Researcher: The site on this target, a response regulator transcription factor from Nocardiopsis, is mostly helical and mixes greasy side chains with glutamates and arginines. How can a nanobody cover the former without stranding charges away from water?

The target, possibly one domain of the protein, is: MQTHPWSPYAGPPLCPEAVEDLTERELQVLLLVASGYSNREISRRMTVTERTVKAHITRIFEKLGVESRVQAALTFVVSRCPACSALVAHDRAAADTAREA

The starting nanobody is: QVQLQESGGGLVQAGGSLRLSCAASGGKISFILKAWFRQAPGKAREFAAGIDILEDYTDYEDSVKGRFTISRDNAKNTMYLQMNSLKPEDTAVYYCAATRYLSSGPLSTEGIYEYWGKGTQVTVSS

A model of the two together, with the target as the first chain:
């Protein structure tokens, strides 16, 4: 386990482990969010309404403990990049504390 | 721990069909990529078919293309391999494999898969 004294991420704590709590449908939506697709593009690709996409994103934000699309995308990338976890290890501990505060 | 389990193998006559299933259990986990590999007696394990979570990308080993169809049911976290027009050379142990990780390499790369089933025997008699 590597510890980094600095991190390029200066935002609120992230909890990459929370990605494992998403349904596969929610993970499909999150993958498209992280790939830079708009809600309209996601709705077309998944053959659902934009309202349905927004509902999925709301549930994703709640499960991940994030407030923005950028934070959700970063959480996903870190969860699916083994090398990246060392760069944000302290953020996971802080994220758990922040969510309970 | 997450475990993969194959089912649907067995003995079938040449020209016949089988449908293999691969189910995940032992935890809440969602996979980005899934694949079937097979190992014939005395041969190395080889890629048969792969699929991503969006079902937009599938890939097949040349000898099975047109005869095998991979699919997934993301609601049930289950993957299938429909095998039609089976030949004696399709006789092998078939393994399902899956990973949570994105990969820049081809789906045929064994090393990208984190989880493997124990395999199911498919025997095609002439």
């Amino acid at each position: 386990m590597q510890t980094h004294p600095w991190s390029p991420y200066a935002g609120p704590p992230l909890c990459p482990e929370a990605v494992e709590d998403l349904t596969e449908r929610e993970l499909q939506v999150l993958l498209l969010v992280a790939s830079g697709y708009s809600n309209r593009e996601i709705s077309r690709r998944m053959t659902v309404t934009e309202r349905t996409v927004k509902a999925h994103i709301t549930r994703i934000f709640e499960k991940l403990g994030v407030e923005s699309r950028v934070q959700a995308a970063l959480t996903f990338v870190v969860s699916r990049c083994p090398a990246c976890s060392a760069l944000v290890a302290h953020d996971r501990a802080a994220a758990d504390t922040a969510r309970e505060a | 721990q997450v475990q993969l389990q194959e089912s649907g193998g067995g003995l079938v006559q040449a020209g016949g069909s089988l449908r293999l299933s691969c189910a995940a259990s032992g935890g809440k986990i969602s996979f980005i990529l899934k694949a079937w590999f097979r190992q014939a007696p005395g041969k190395a394990r080889e890629f048969a078919a792969g699929i991503d979570i969006l079902e937009d990308y599938t890939d097949y080993e040349d000898s099975v293309k047109g005869r095998f169809t991979i699919s997934r049911d993301n609601a049930k976290n289950t993957m299938y391999l429909q095998m039609n027009s089976l030949k004696p050379e399709d006789t092998a142990v078939y393994y399902c494999a899956a990973t949570r990780y994105l990969s820049s390499g081809p789906l045929s790369t064994e090393g990208i898969y984190e989880y493997w089933g124990k395999g199911t025997q498919v025997t095609v008699s002439s």

Modeller: Every structure and binding change here is a computed prediction, unconfirmed by measurement. Numbering runs sequentially along each chain, without an antibody scheme. Each variant is compared with the reference, the best design so far.

Researcher: Is F31K, in the binder's CDR1, likely to be harmful to binding?

Modeller: Yes, likely harmful. It trades an aromatic ring for a flexible positive charge. Neither the starting design nor the variant has a reliable pose, so contacts cannot say why.

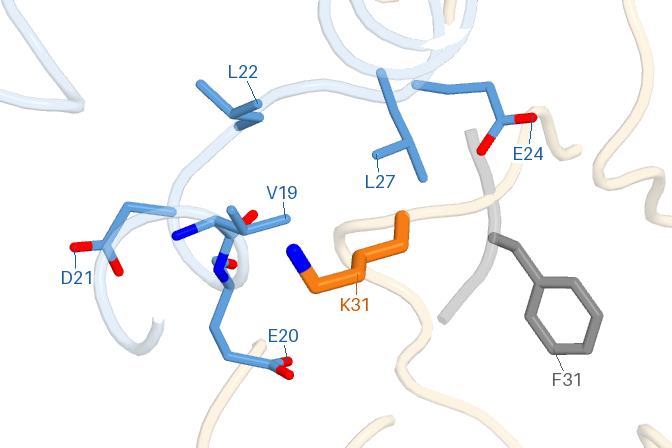
F31K near target E20, D21 and E24, with the old binder laid onto the new pose, the old side chain gray, the new one orange and the target blue. Only one of the repeated predictions is pictured each time, with dashes for its possible hydrogen bonds; some don't hold up in repeat predictions, and the text doesn't count them.

Researcher: Assuming a variant with I29P and L33D in CDR1 and R100S in CDR3 were built, would it beat the reference?

Modeller: Probably not; it would fall short. Proline restricts the backbone, and the other mutations make the binder more negative. The pose stays uncertain, and no single mutation can be blamed.

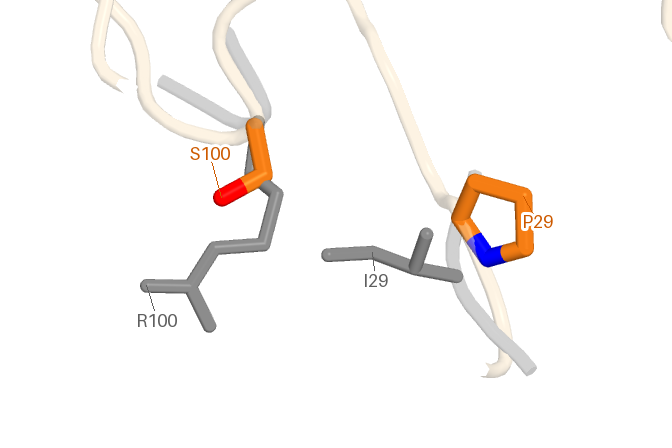
R100S and I29P, with the old binder laid onto the new pose and no target residue close enough to draw.

Researcher: How do S30G, I53L and L102P, one in each CDR, change binding?

Modeller: They are predicted to erode it. Glycine loosens a loop, leucine shifts a branch point, and proline removes a backbone hydrogen-bond donor. Without a dependable pose, the cause remains open.

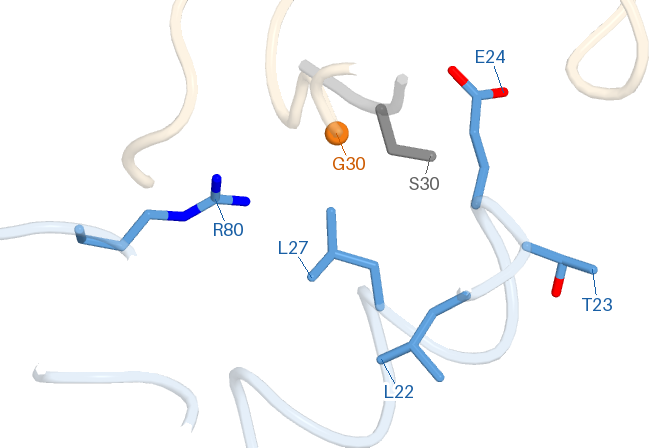
S30G near target L22, E24, L27 and R80.

Researcher: Is L54E, in CDR2, likely to hurt?

Modeller: Yes, it probably does. Replacing this leucine with an acid yields no trustworthy pose to interpret, so the starting design remains the reference.

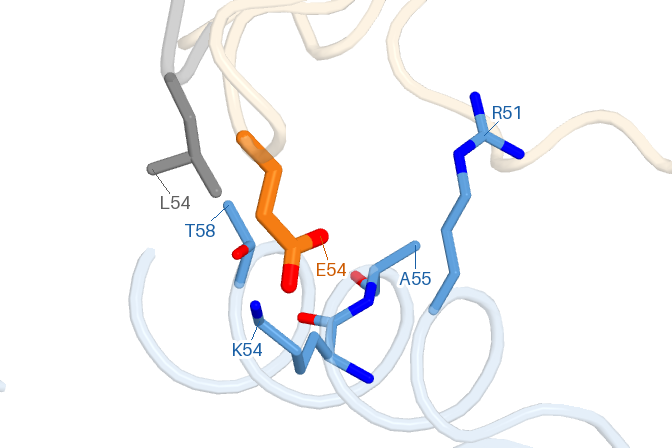
L54E near target R51, K54 and T58, with the old binder laid onto the new pose.

Researcher: Would I32L in CDR1, with D52N and L54G in CDR2, outdo the reference?

Modeller: Most likely yes, by a wide margin, and all three carry forward. A credible pose appears. Binder L32 rests against target L27, F76 and R80, a suitable patch for a hydrocarbon side chain. G54 grazes target Q28 and L31, while N52 makes no lasting contact. Removing bulk at 54 may let the binder approach, but this variant cannot divide the credit.

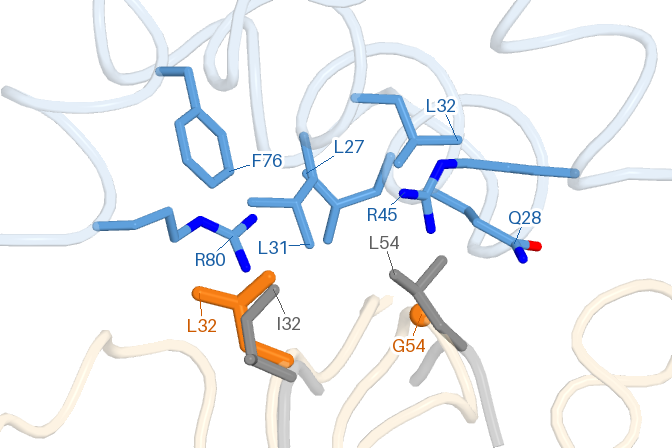
I32L and L54G near target L27, Q28, L31, F76 and R80.

Researcher: What do F31Y in CDR1 and Y101R and L102Q in CDR3 do to binding?

Modeller: They are expected to erode it severely. In the reference, binder F31 hydrogen-bonds through its backbone to target E24. Y101 lies against target R80 and P82, and L102 against F76 and R80, also pairing backbones with R80. The variant has no reliable pose. Plausibly glutamine covers F76 poorly and arginine is repelled by R80, though neither is isolated.

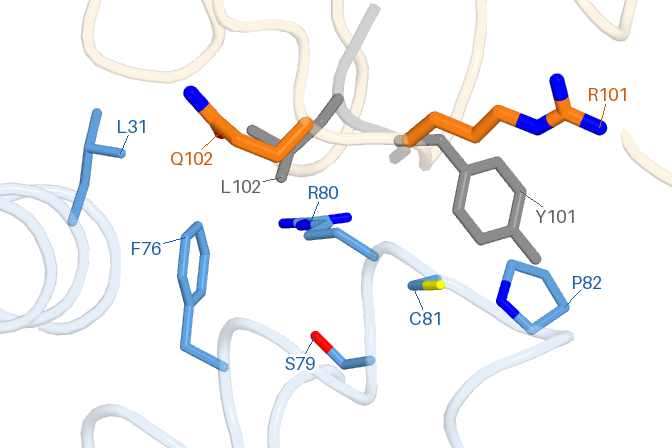
L102Q and Y101R near target F76, R80 and P82.

Researcher: Is I29T, in CDR1, likely to be harmful?

Modeller: No, likely beneficial, and it joins the reference. Binder I29 only brushes target E20 and E24, and the more polar threonine makes no steady contact. Elsewhere, the binder's I53 backbone gains a hydrogen bond to target Q28, and D56 meets target L32 and hydrogen-bonds to Y37. Binder S30 and F31 lose their hydrogen bonds to target L22 and E24, respectively. The benefit may be indirect, through a shifted fit.

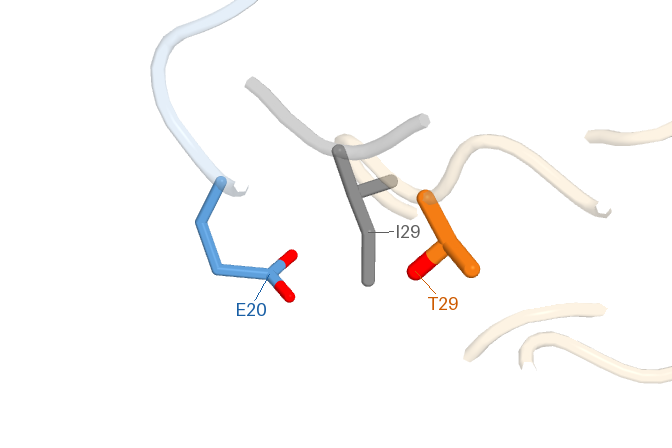
I29T near target E20.

Researcher: If D56Y in CDR2 were combined with Y101L and L102Y in CDR3, would that beat the reference?

Modeller: Probably not; it would fall far short. Binder D56 sits against target L32, Y37 and R45, while Y101 and L102 cover the stretch from target F76 to P82. The variant cannot be placed with confidence. Losing an acid beside R45 could matter, as could exchanging the ring and the leucine.

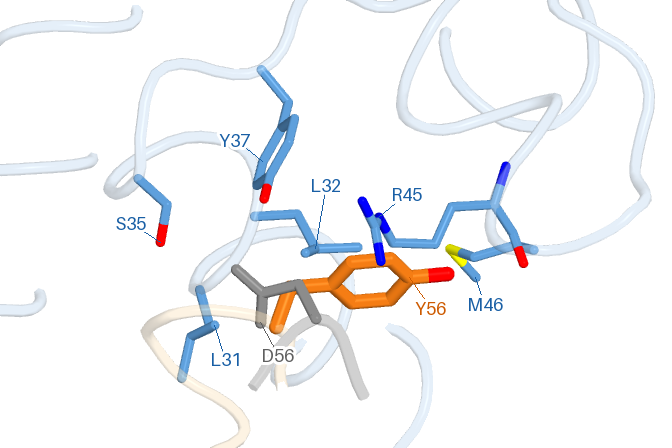
D56Y near target L32, Y37 and R45, with the variant laid onto the earlier design's pose.

Researcher: How does L32I, back in CDR1, change binding?

Modeller: It is predicted to leave binding about as is, so leucine stays. Isoleucine keeps the contacts with target L27, F76 and R80 and also reaches L31. The patch seems to accept either shape, which suggests that I32L was not the main source of the earlier gain.

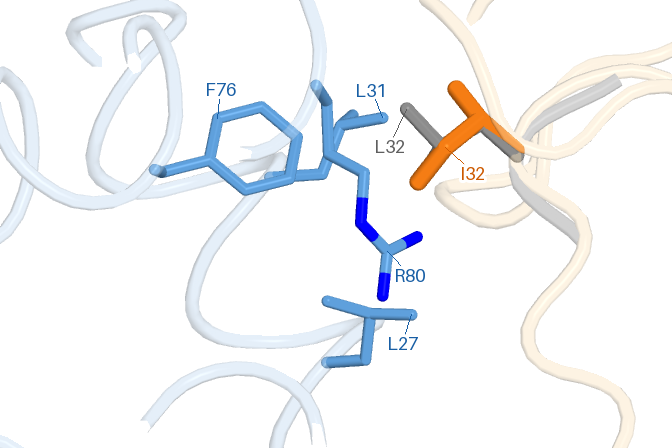
L32I near target L27, L31, F76 and R80.

Researcher: Is G54H, in CDR2, likely to damage binding?

Modeller: Yes, likely a great deal. Where glycine skims the surface, histidine presses on target Q28, L31 and L32 and hydrogen-bonds to the Q28 backbone. Binder I53 then loses target L31, and D56 loses target L32 and Y37, though it gains a salt bridge with R45. The ring appears to make its own contacts at its neighbours' expense.

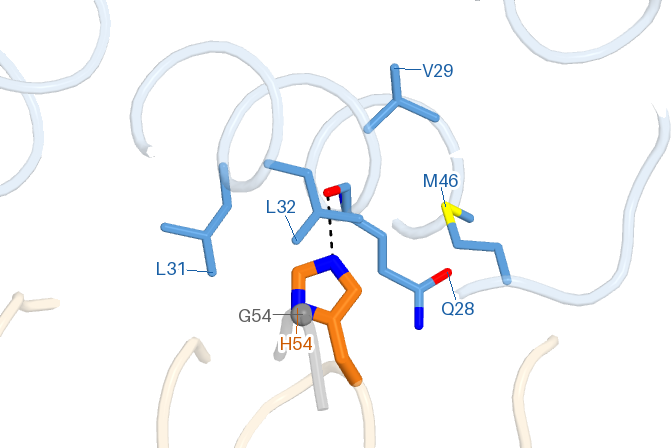
G54H near target Q28, L31 and L32.

Researcher: Would a variant with G54L in CDR2 and Y101H and L102F in CDR3 bind better?

Modeller: Probably not; it would trail badly. No dependable pose remains. The mutations add bulk near target Q28 and L31, shrink the ring that covers R80 and P82, and enlarge the side chain against F76. Any of these could spoil the fit.

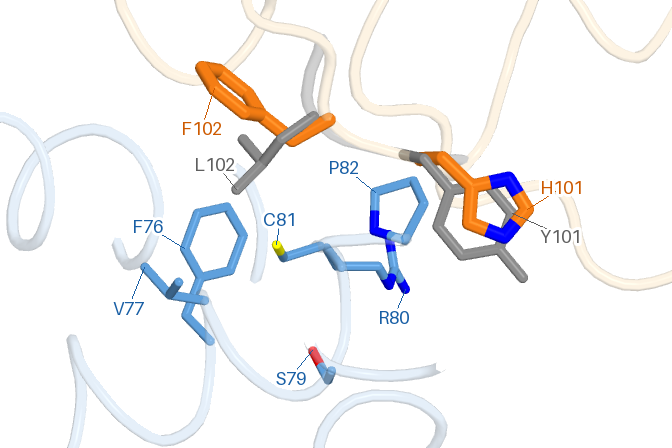
L102F and Y101H near target F76, R80 and P82, with the variant laid onto the earlier design's pose.

Researcher: What is the effect of S30V and L32A in CDR1 with R100K in CDR3?

Modeller: Predicted binding drops sharply. The backbones at binder 30 and 100 still hydrogen-bond to target R80. Valine adds packing against target E20, E24 and L27, and new salt bridges link binder K100, K28 and K34 to target E20, D21 and E24, respectively. But alanine loses leucine's hold on target L27, F76 and R80, and CDR2 loses hydrogen bonds to Q28 and Y37. Exposed ion pairs compete with water and may not repay the lost packing.

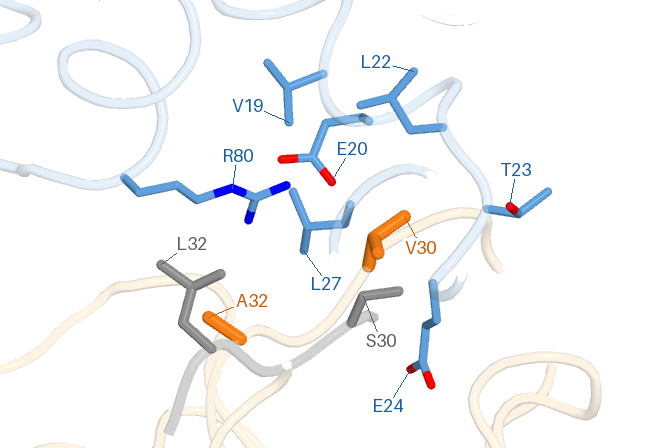
S30V and L32A near target E20, E24, L27 and R80.

Researcher: Is G54L on its own likely to be harmful?

Modeller: Yes, likely very harmful. Leucine settles against target Q28, L31 and L32, and as with histidine, binder I53 loses target L31 while D56 loses target L32 and Y37. New CDR1 contacts with target E20 and D21 apparently fail to compensate. This isolates the value of glycine over the original leucine, probably because the loop needs room or an unusual backbone shape.

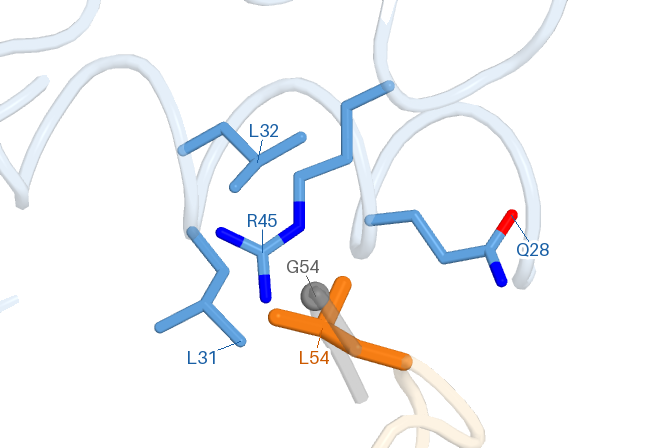
G54L near target Q28, L31, L32 and R45.

Researcher: Assuming the CDR1 variant L32Q were built, would it overtake the reference?

Modeller: Probably not; it would be far behind. Leucine's packing against target L27, F76 and R80 gives way to an uncertain pose. Burying an amide costs it its hydrogen bonds with water. Alongside the isoleucine and alanine variants, this suggests a need for a sizeable nonpolar side chain.

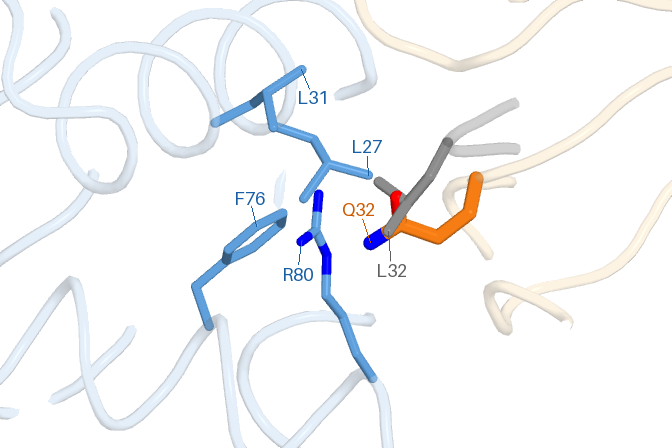
L32Q near target L27, L31, F76 and R80.

Researcher: How does I53Y, in CDR2, affect binding?

Modeller: It is computed to weaken it greatly. Binder I53 nestles among target E24, L27, Q28 and L31, with a backbone hydrogen bond to Q28. With tyrosine, the model finds no convincing pose. A long, rigid ring may not fit this stretch of helix.

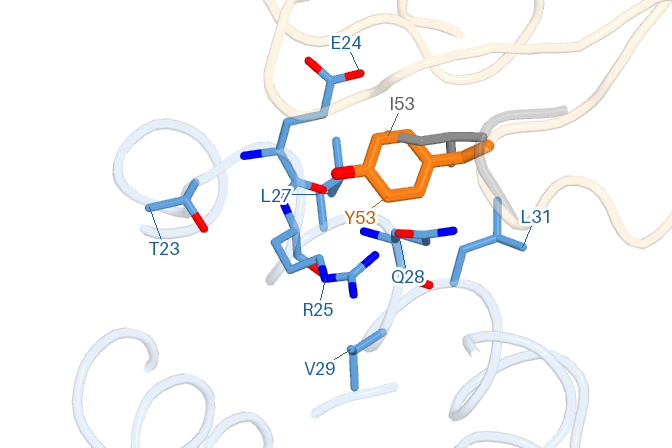
I53Y near target E24, L27, Q28 and L31, with the variant laid onto the earlier design's pose.

Researcher: Is D56W, also in CDR2, likely to be detrimental?

Modeller: Yes, likely strongly so. Aspartate touches target L32 and R45 and hydrogen-bonds to Y37, whereas tryptophan makes no lasting target contact. Together with the variant containing D56Y, this suggests that a small acid suits that polar edge better than an aromatic ring.

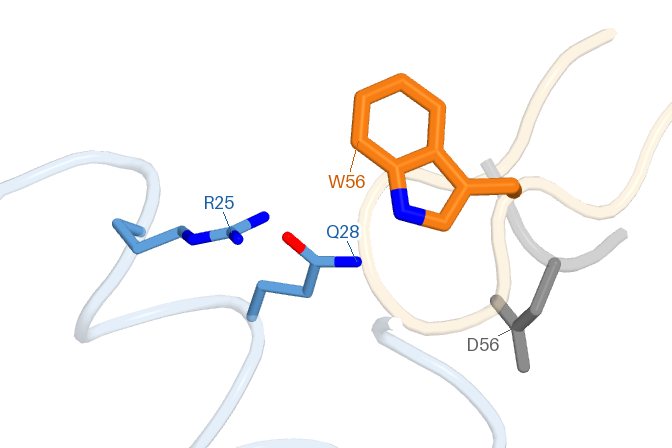
D56W near target R25 and Q28, with the old binder laid onto the new pose.

Researcher: Would L33D alone, in CDR1, beat the reference?

Modeller: Most likely yes, by a lot, and it is carried forward. Neither side chain steadily touches the target. Yet binder T29 gains a hydrogen bond to target E20, and S30 gains them to R80 and the V19 backbone. Binder I53 gives up target E24, L31 and its hydrogen bond to Q28. Aspartate may reshape CDR1, though the contacts do not show how. L33D also appears in the weaker variant with I29P and R100S, where those mutations or the leucine still at 54 may mask its benefit.

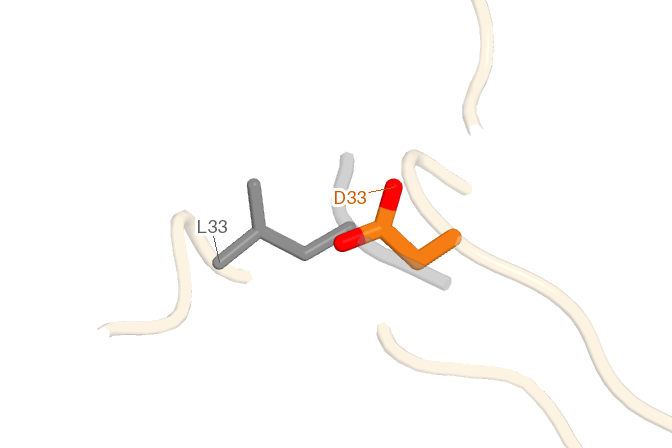
L33D, with no target residue close enough to draw.

Researcher: What does S30Y, in the same loop, do to binding?

Modeller: It is expected to erode it heavily. Binder S30 hydrogen-bonds to the target's V19 backbone and to R80, and tyrosine leaves no reliable pose. Its hydroxyl sits much farther from the backbone, so it probably cannot reproduce serine's short connections.

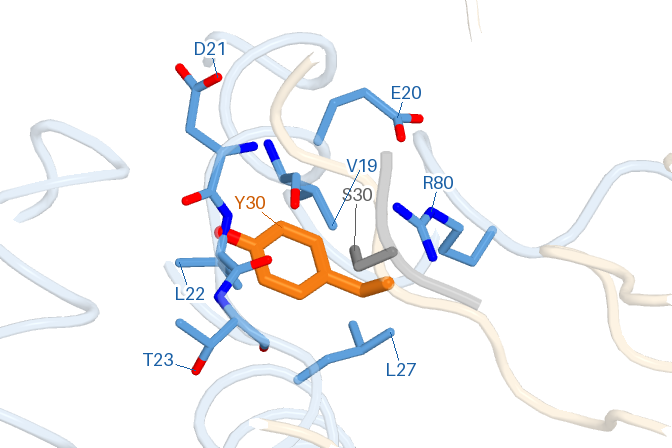
S30Y near target V19, E20 and R80, with the variant laid onto the earlier design's pose.

Researcher: Which design comes out best overall?

Modeller: The one carrying I29T, I32L, L33D, D52N and L54G. It has a confidently modelled interface and is predicted to bind far better than the start.

Its sequence is: QVQLQESGGGLVQAGGSLRLSCAASGGKTSFLDKAWFRQAPGKAREFAAGINIGEDYTDYEDSVKGRFTISRDNAKNTMYLQMNSLKPEDTAVYYCAATRYLSSGPLSTEGIYEYWGKGTQVTVSS

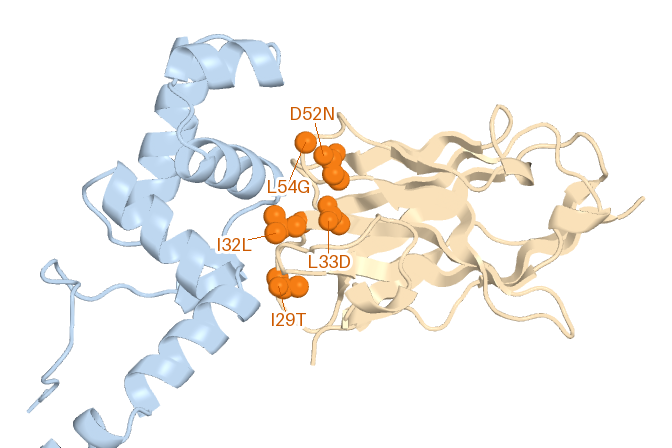
The whole final complex, with the target pale blue, the binder pale orange and the side chains that differ from the start as orange spheres.

Researcher: So what does this target want from a binder?

Modeller: The predictions favor nonpolar packing surrounded by polar partners. Binder 32 wants leucine or isoleucine against target L27 and F76, and I53 suits L27 and Q28. Binder Y101 and L102 cover target F76, R80 and P82, with L102 pairing backbones with R80, although both are only varied alongside other mutations.

Around that centre, binder T29 and S30 hydrogen-bond to target E20, V19 and R80. Salt bridges join binder D56 to target R45, R100 to E20, and both K34 and framework R72 to E24. Framework N74 and N77 add hydrogen bonds around target E24, though these framework residues and K34 are never varied.

The predictions also favor glycine at binder 54 and aspartate at 33, despite their making little or no contact. They argue against bulk at 54, large rings at 30, 53 or 56, and a polar or very small side chain at 32. Extra contacts appear to be a poor bargain when they displace their neighbours.